The starting design was a 70-residue minibinder modelled against a DUF309 domain-containing protein from an uncultured Planktomarina sp.

Target: MVRRPSVLDLRWRPEHAYIPGRTARHPEYLFDRFKPEADLPDALLSSCTAWYLGLSFFAEGFYWEAHEMWEAIWLRLEHAVPERAMVQSLIQLANAGLKARMERPKAQARLLDLARQARPDAAVLPLMGVTLAQWQSLKAQVSPIA

Starting design: MELTEEERIKIVRNEANLFLYSLEMRGATAEEIEEAVQKYLEGFTPEEQAVIKKKYEPFMALFLEEEAEQ

The predicted pose of the binder on its target:
């Protein structure tokens, strides 16, 4: 039986987004209960708590936290599967958002480029449930205003 | 399924980039990053090490620039 994410867990938020140099670092274990358990099949990584929380955190500007959630998924995926490259790309978008909140435009620009380089070819999307249009929307959120 | 050389190099590059930024996200100092990179390189061929070093050099340049701007 597949465990479905709890609504309470998906609505949970830390007291603040961690922005290095500006806000306090989170306690070491604060996010551990949201990470995929060792017995979760890899096929379910695109529908687990960490996955959906990562998307919600990203949408709300909790970029360090989105990275933390998606890293737990990244570490579980095999190196050669295209899903791993998609998650790597999303983590780099989260990193770009964090650098934007830190007012570090050079690092922001580099990370946007790294996210594009890591993203799988449009022909194989969607991956992890993310379409090209959705990826472009996430990128736009963390890009400089034109 | 066997990977092309190009695909293998892209994987090594993407892994290295995320390895470096994950260290920064955890609060590693420049010295800790340098030590971690040296250990990381031990698991790779000389060709792969060259790919990783090409990512490490500009990463460290920007990291140090940002520390100086604080």
């Amino acid at each position: 039986m597949v465990r479905r994410p709890s609504v309470l867990d998906l609505r949970w938020r830390p007291e603040h987004a961690y922005i290095p140099g500006r806000t306090a670092r989170h306690p070491e274990y604060l996010f551990d209960r949201f990470k995929p358990e060792a017995d979760l099949p890899d096929a379910l990584l695109s529908s687990c708590t960490a996955w959906y929380l990562g998307l919600s955190f990203f949408a709300e500007g909790f970029y360090w936290e989105a990275h933390e959630m998606w890293e737990a998924i990244w570490l579980r995926l095999e190196h050669a599967v295209p899903e791993r490259a998609m998650v790597q790309s999303l983590i780099q978008l989260a990193n770009a958002g964090l650098k934007a909140r830190m007012e570090r435009p050079k690092a922001q620009a580099r990370l946007l480029d790294l996210a594009r380089q890591a993203r799988p070819d449009a022909a194989v999307l969607p991956l992890m449930g993310v379409t090209l249009a959705q990826w472009q929307s996430l990128k736009a959120q963390v890009s400089p205003i034109a | 399924m066997e990977l092309t050389e190009e695909e293998r190099i892209k994987i090594v590059r993407n892994e290295a980039n995320l390895f470096l930024y994950s260290l920064e996200m955890r609060g590693a100092t420049a010295e800790e990053i340098e030590e971690a990179v040296q250990k990381y390189l031990e698991g790779f061929t000389p060709e792969e090490q060259a790919v990783i070093k090409k990512k490490y050099e500009p990463f460290m340049a920007l990291f140090l620039e940002e520390e100086a701007e604080q």

The binder met a mostly helical face of the target with its first and third helices. Helix 1 laid L18, Y21 and M25 against largely nonpolar side chains, with polar contacts from E15, S22, E24 and R26 around them. Helix 3 presented E65, E66 and E69 to the target's K106, K99 and R104. All structures and outcomes described here are computed predictions, and none has been checked by experiment.

The first mutant combined M25→D and R26→D in helix 1, and predicted affinity fell sharply. M25 had rested on the target's W64, H67 and L98, while R26 had formed salt bridges with its E68 and E71. The mutant could not be placed reliably. Putting carboxylates beside these acidic residues probably replaced attraction with repulsion, although the two mutations cannot be judged separately.

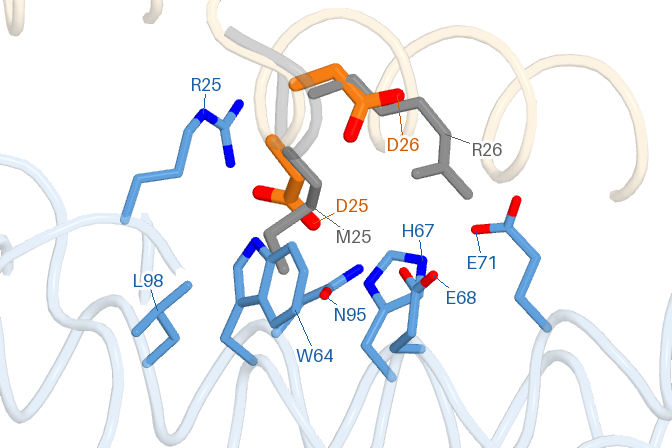
M25→D and R26→D, overlaid on the earlier pose near target W64, H67, E68 and E71, with old side chains gray, new ones orange and target residues blue. The close-ups each come from a single predicted structure, whose polar contacts are dashed; the discussion ignores those that don't recur across predictions.

With Y21→L, also in helix 1, predicted binding was far weaker. The tyrosine had hydrogen-bonded to the target's R110 and lain against L111 and L114. Leucine is hydrophobic but has neither the ring nor the hydroxyl, and no dependable pose emerged.

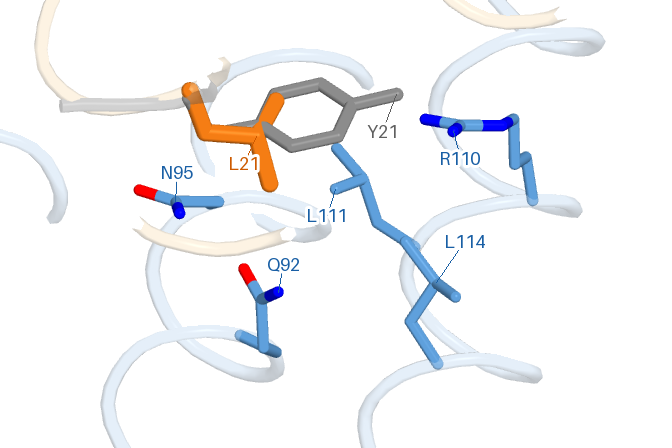
Y21→L with target R110, L111 and L114.

Y21→F came out far behind in the prediction too, again without a clear binding mode. Phenylalanine keeps the ring and removes only the hydroxyl. Together, these mutants suggested that the site needed tyrosine's polar tip as well as its bulk.

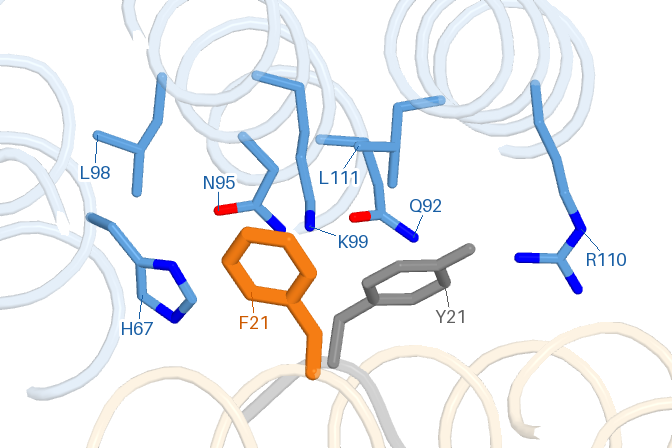
Y21→F with target Q92, N95, R110 and L111.

E24→D, in helix 1, left predicted affinity about the same. The shorter acid still reached the target's K99, so the charge probably mattered more than the length. Nearby, binder M25 traded its packing on W64 for N95 and K99. The starting design remained the best design so far.

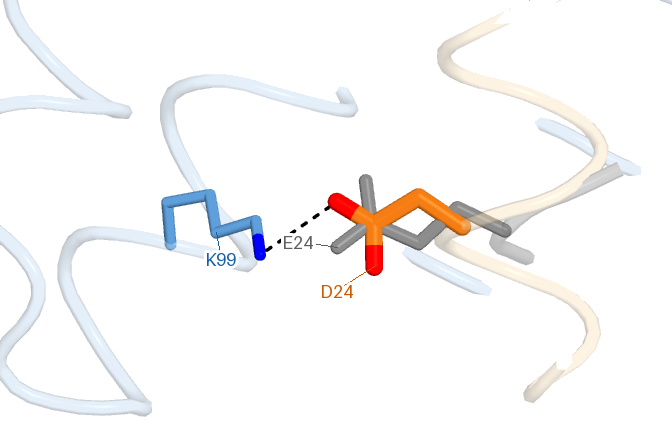
E24→D beside target K99.

The helix 3 pair E66→K and E69→M was predicted to destabilize the complex severely. E66 had made a salt bridge with the target's K99, and E69 with R104. The mutant's position was uncertain, but reversing one charge and removing the other plausibly left the binder poorly matched to this basic patch.

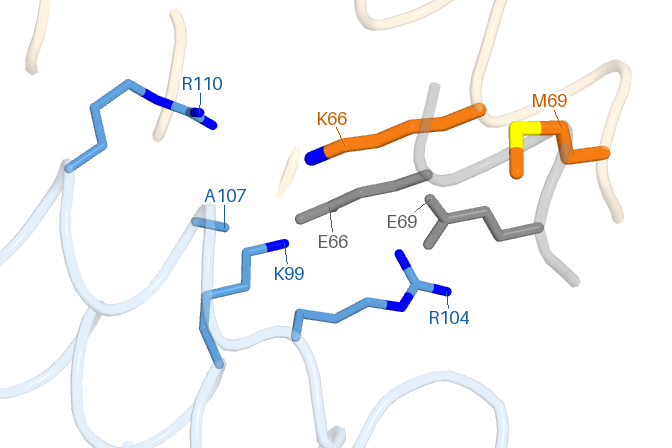
E66→K and E69→M near target K99 and R104.

A mutant carrying S22→P in helix 1 and K55→G in helix 3 was predicted to bind much more weakly. S22 had hydrogen-bonded to the target's E71, whereas K55 only grazed R110 and Q117. No convincing pose was found. Proline cannot donate that bond, and both proline and glycine tend to unsettle helices, so either mutation could have contributed.

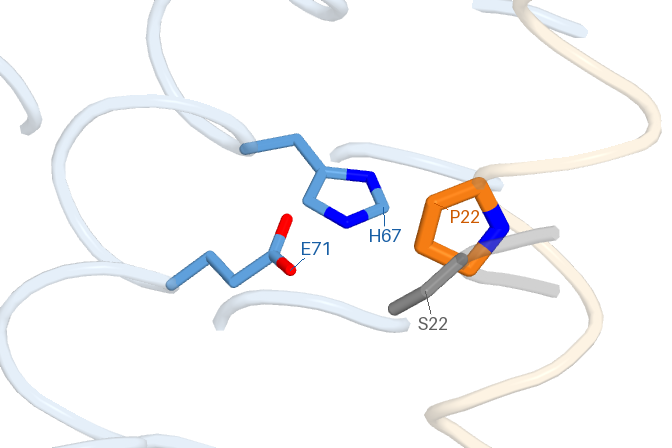
S22→P near target H67 and E71.

Predicted affinity fell with T45→D, in a binder loop. Neither residue made a lasting contact with the target, so the contacts did not explain the loss.

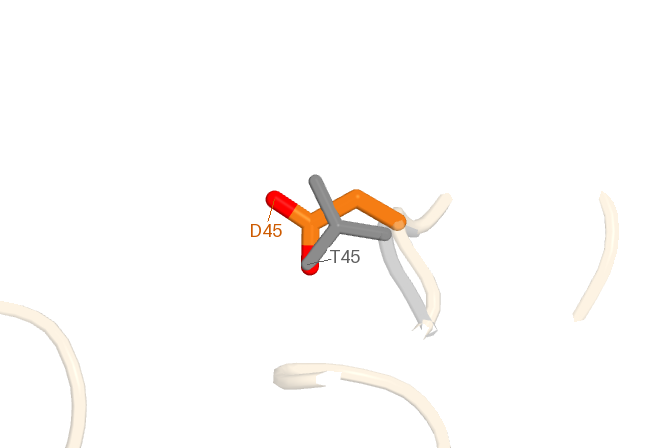
T45→D, with no target residue close enough to be drawn.

E66→A on its own made predicted binding far weaker. Alanine could neither pair with the target's K99 nor lie along R104 as the glutamate had, and the pose became unreliable. Because no positive charge was added, losing the glutamate appeared to be costly in itself.

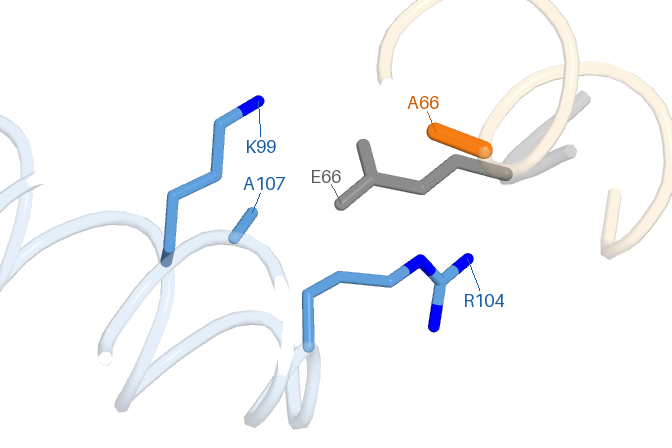
E66→A with target K99, R104 and A107.

R13→Q and M25→W, together in helix 1, came out ahead in the prediction. R13 had only brushed the target's Q117, and Q13 made no persistent contact. W25 kept the hydrogen bond from its own backbone to the target's W64 and added one to the backbone of W64. It packed against W64, H67 and E68, giving up L98. A broad ring with an NH donor may suit this partly polar surface, although R13→Q could also have helped. Both mutations were carried forward in the best design so far.

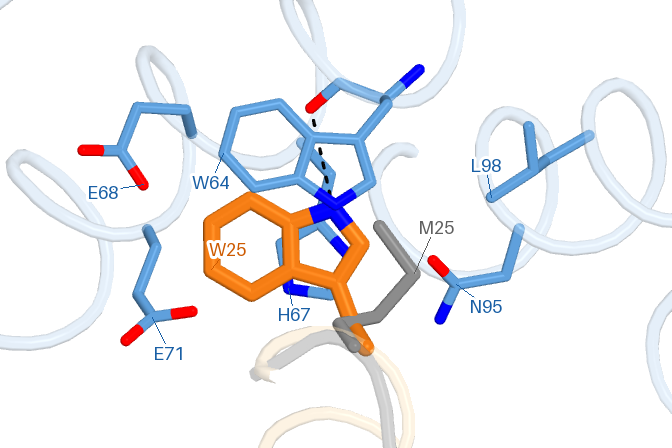
M25→W among target W64, H67, E68 and L98.

On that background, W25→L with E65→R brought a steep fall in predicted affinity, and the binder could no longer be positioned with confidence. Leucine lacked the ring and donor that W25 had offered the target's W64. In helix 3, arginine put a positive charge where E65 had paired with K106. Either loss might account for the result.

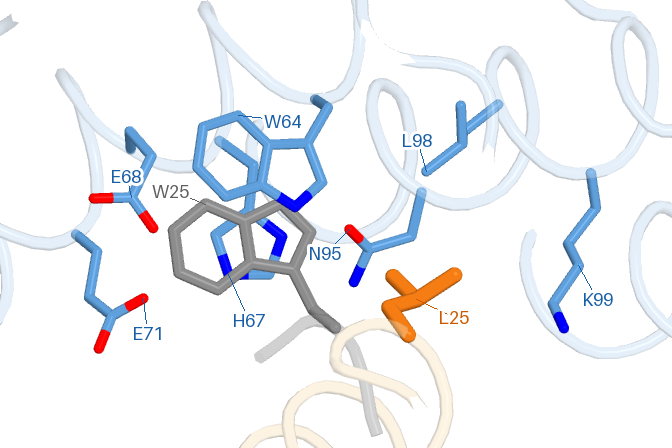
W25→L near target W64, H67 and E68.

E15→T, in helix 1, was predicted to destabilize the complex strongly. E15 had formed a salt bridge with the target's R84, hydrogen-bonded to Q88 and touched H79. The mutant had no well-defined pose. Threonine is polar, but was probably too short, and lacked the charge, to serve these partners.

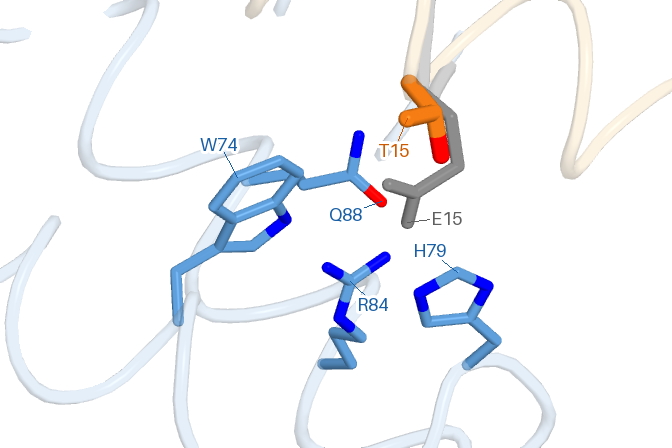
E15→T with target H79, R84 and Q88.

Combining P58→Y and E66→R in helix 3 left predicted binding much weaker. P58 had sat against the target's R110, and E66 had engaged K99 and R104. Arginine at 66 would face like charges, consistent with the earlier losses there. With no trustworthy pose and both mutations present, the tyrosine's effect remained unknown.

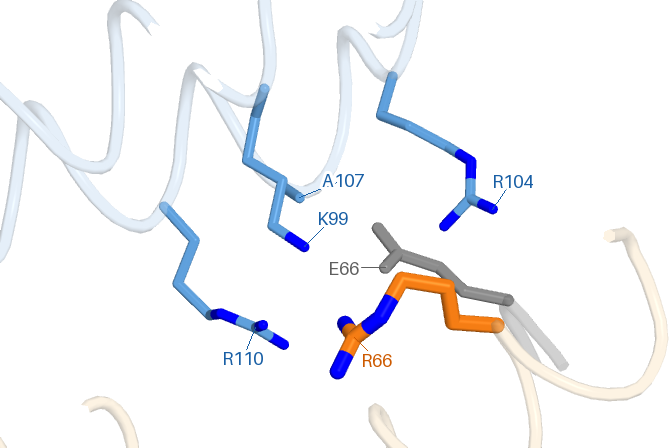
E66→R near target K99, R104 and R110.

The E15→V mutant finished far behind in the prediction and also lacked a settled pose. Valine has no way to pair with the target's R84 or hydrogen-bond to Q88 through its side chain. Like threonine, it is short, uncharged and β-branched, which pointed to a need for glutamate's reach and charge, and perhaps its better fit in a helix.

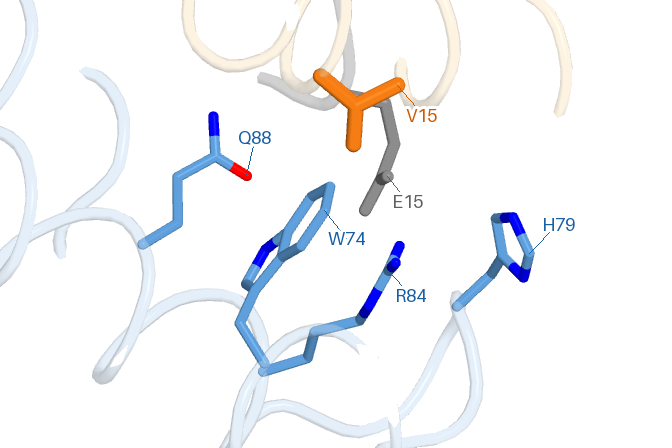
E15→V with target W74, H79, R84 and Q88.

K10→Q, early in helix 1, made no appreciable difference to predicted binding and was not kept. Both side chains hydrogen-bonded to the backbone of the target's Q117, suggesting that a neutral donor could do the lysine's job.

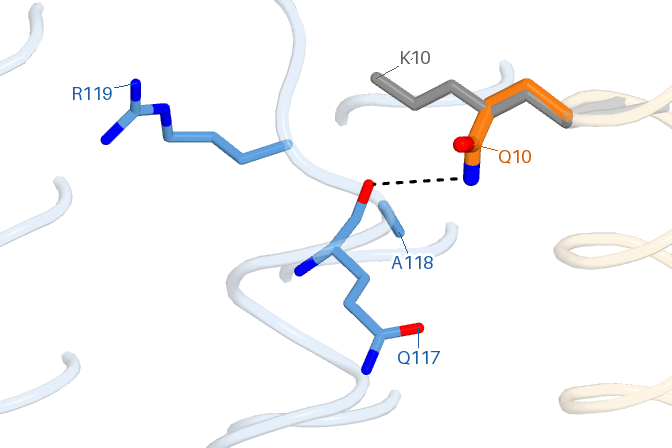
K10→Q beside target Q117, A118 and R119.

With P58→E in helix 3, predicted affinity rose. Where proline had simply rested on the target's R110, glutamate formed a salt bridge with it, and binder L62 gained packing on the same arginine. The added charge pairing probably helped, and removing a proline may also have steadied the helix. This became the best design so far.

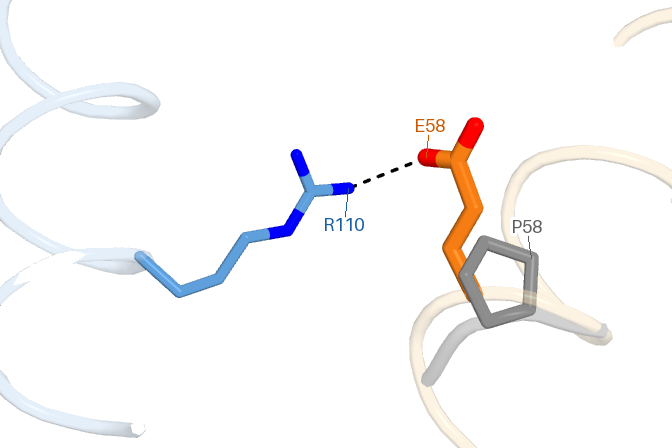
P58→E beside target R110.

Adding S22→T in helix 1 gave a mutant predicted to bind more tightly. At this stage S22 had hydrogen-bonded to both H67 and E71 of the target. Threonine kept the bond to H67 and lost the one to E71, but also packed against H67. Its extra methyl group seemed to improve the fit while preserving a useful hydroxyl, and the mutation was carried forward.

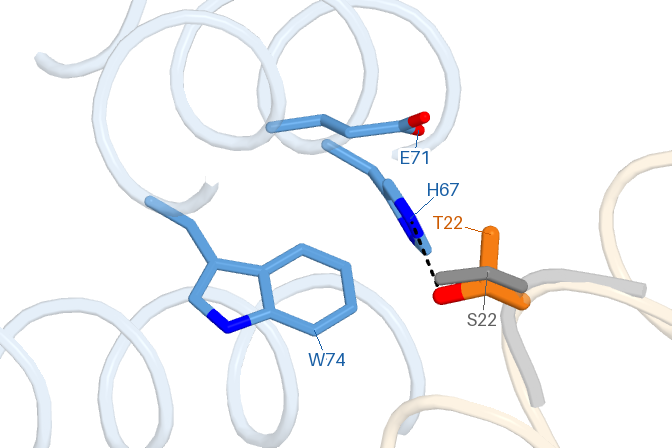
S22→T with target H67, E71 and W74.

E66→K, this time alone, came out behind the best design so far in the prediction. The glutamate had been making salt bridges with the target's K99 and R104. Lysine still lay along R104, but lost those bridges and brought its positive charge close to K99. The drop was smaller than for earlier mutants at 66, possibly because the rest of the interface had changed.

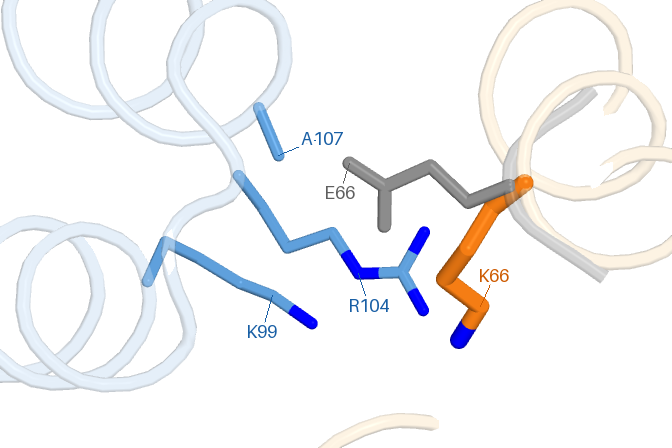
E66→K with target K99, R104 and A107.

Predicted binding was essentially unchanged by the helix 1 pair I11→Y and W25→H. Y11 kept isoleucine's contact with the target's A80 and added packing and a hydrogen bond with H79. H25 retained the packing on W64, H67 and E68 and hydrogen-bonded to each of them. Elsewhere, binder T22 lost its bond to H67, and binder R26 gained a salt bridge with E68 but approached the target's like-charged K35. Gains and losses may have cancelled, and neither mutation was kept.

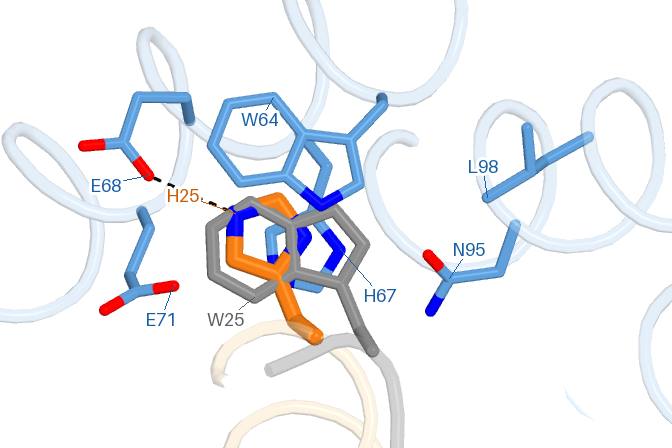
W25→H among target W64, H67, E68 and E71.

K10→R with W25→F, both in helix 1, lowered predicted affinity. R10 extended the lysine's hydrogen bonding from the backbone of target Q117 to that of A118 and R119, but no longer packed on Q117. F25 still touched W64 and H67, yet lost the hydrogen bonds to W64 and the packing on E68, while binder T22 lost its packing on H67. Compared with tryptophan and histidine, phenylalanine may have been too nonpolar here, though K10→R could share responsibility.

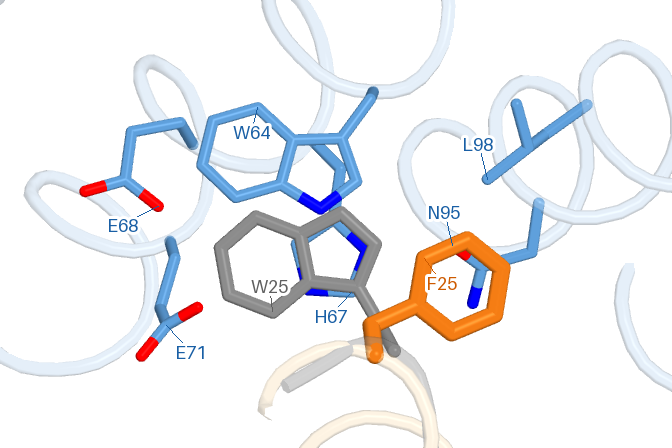
W25→F among target W64, H67 and E68.

The best design overall carried R13→Q, S22→T, M25→W and P58→E. It had a confidently modelled interface and was predicted to bind far more tightly than the starting design.

Final design: MELTEEERIKIVQNEANLFLYTLEWRGATAEEIEEAVQKYLEGFTPEEQAVIKKKYEEFMALFLEEEAEQ

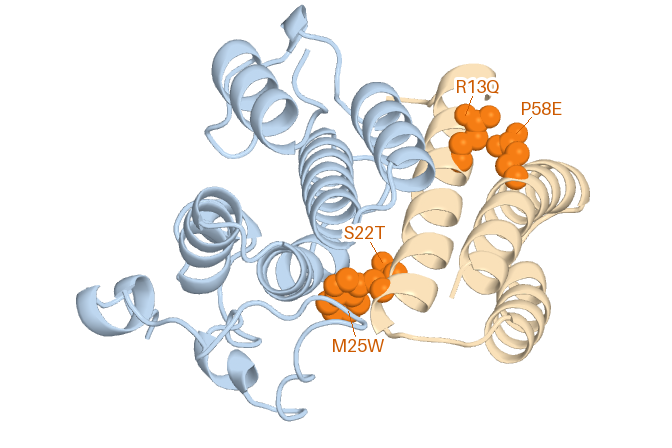
The final complex, with the target pale blue, the binder pale orange and side chains that differ from the start shown as orange spheres.

For this target, the predictions favored a first helix that combined close packing with well-placed polar groups. Binder L18, which was never varied, covered the target's W74 and I91, and Y21 covered L111 and L114. Tyrosine was strongly preferred at 21, even though its hydrogen bond to R110 was absent from the final model. Position 15 called for glutamate, facing R84 and Q88, and 22 did best with threonine against H67. At 25, a ring able to hydrogen-bond near W64, either tryptophan or histidine, looked most suitable, though it was always tested alongside another mutation.

The predictions also favored charges that complemented the target: acids at binder 58 and 66 for R110, K99 and R104, with E65 facing K106 and R26 facing E71. Position 24 accepted either acid, and 10 accepted lysine or glutamine. The changes to avoid were removing the acid at 15 or 66, trimming Y21 and putting aspartate at 45. Less certainly, the same applied to new positive charges opposite the basic patch, acids at 25 and 26, and helix-breaking residues at 22 and 55.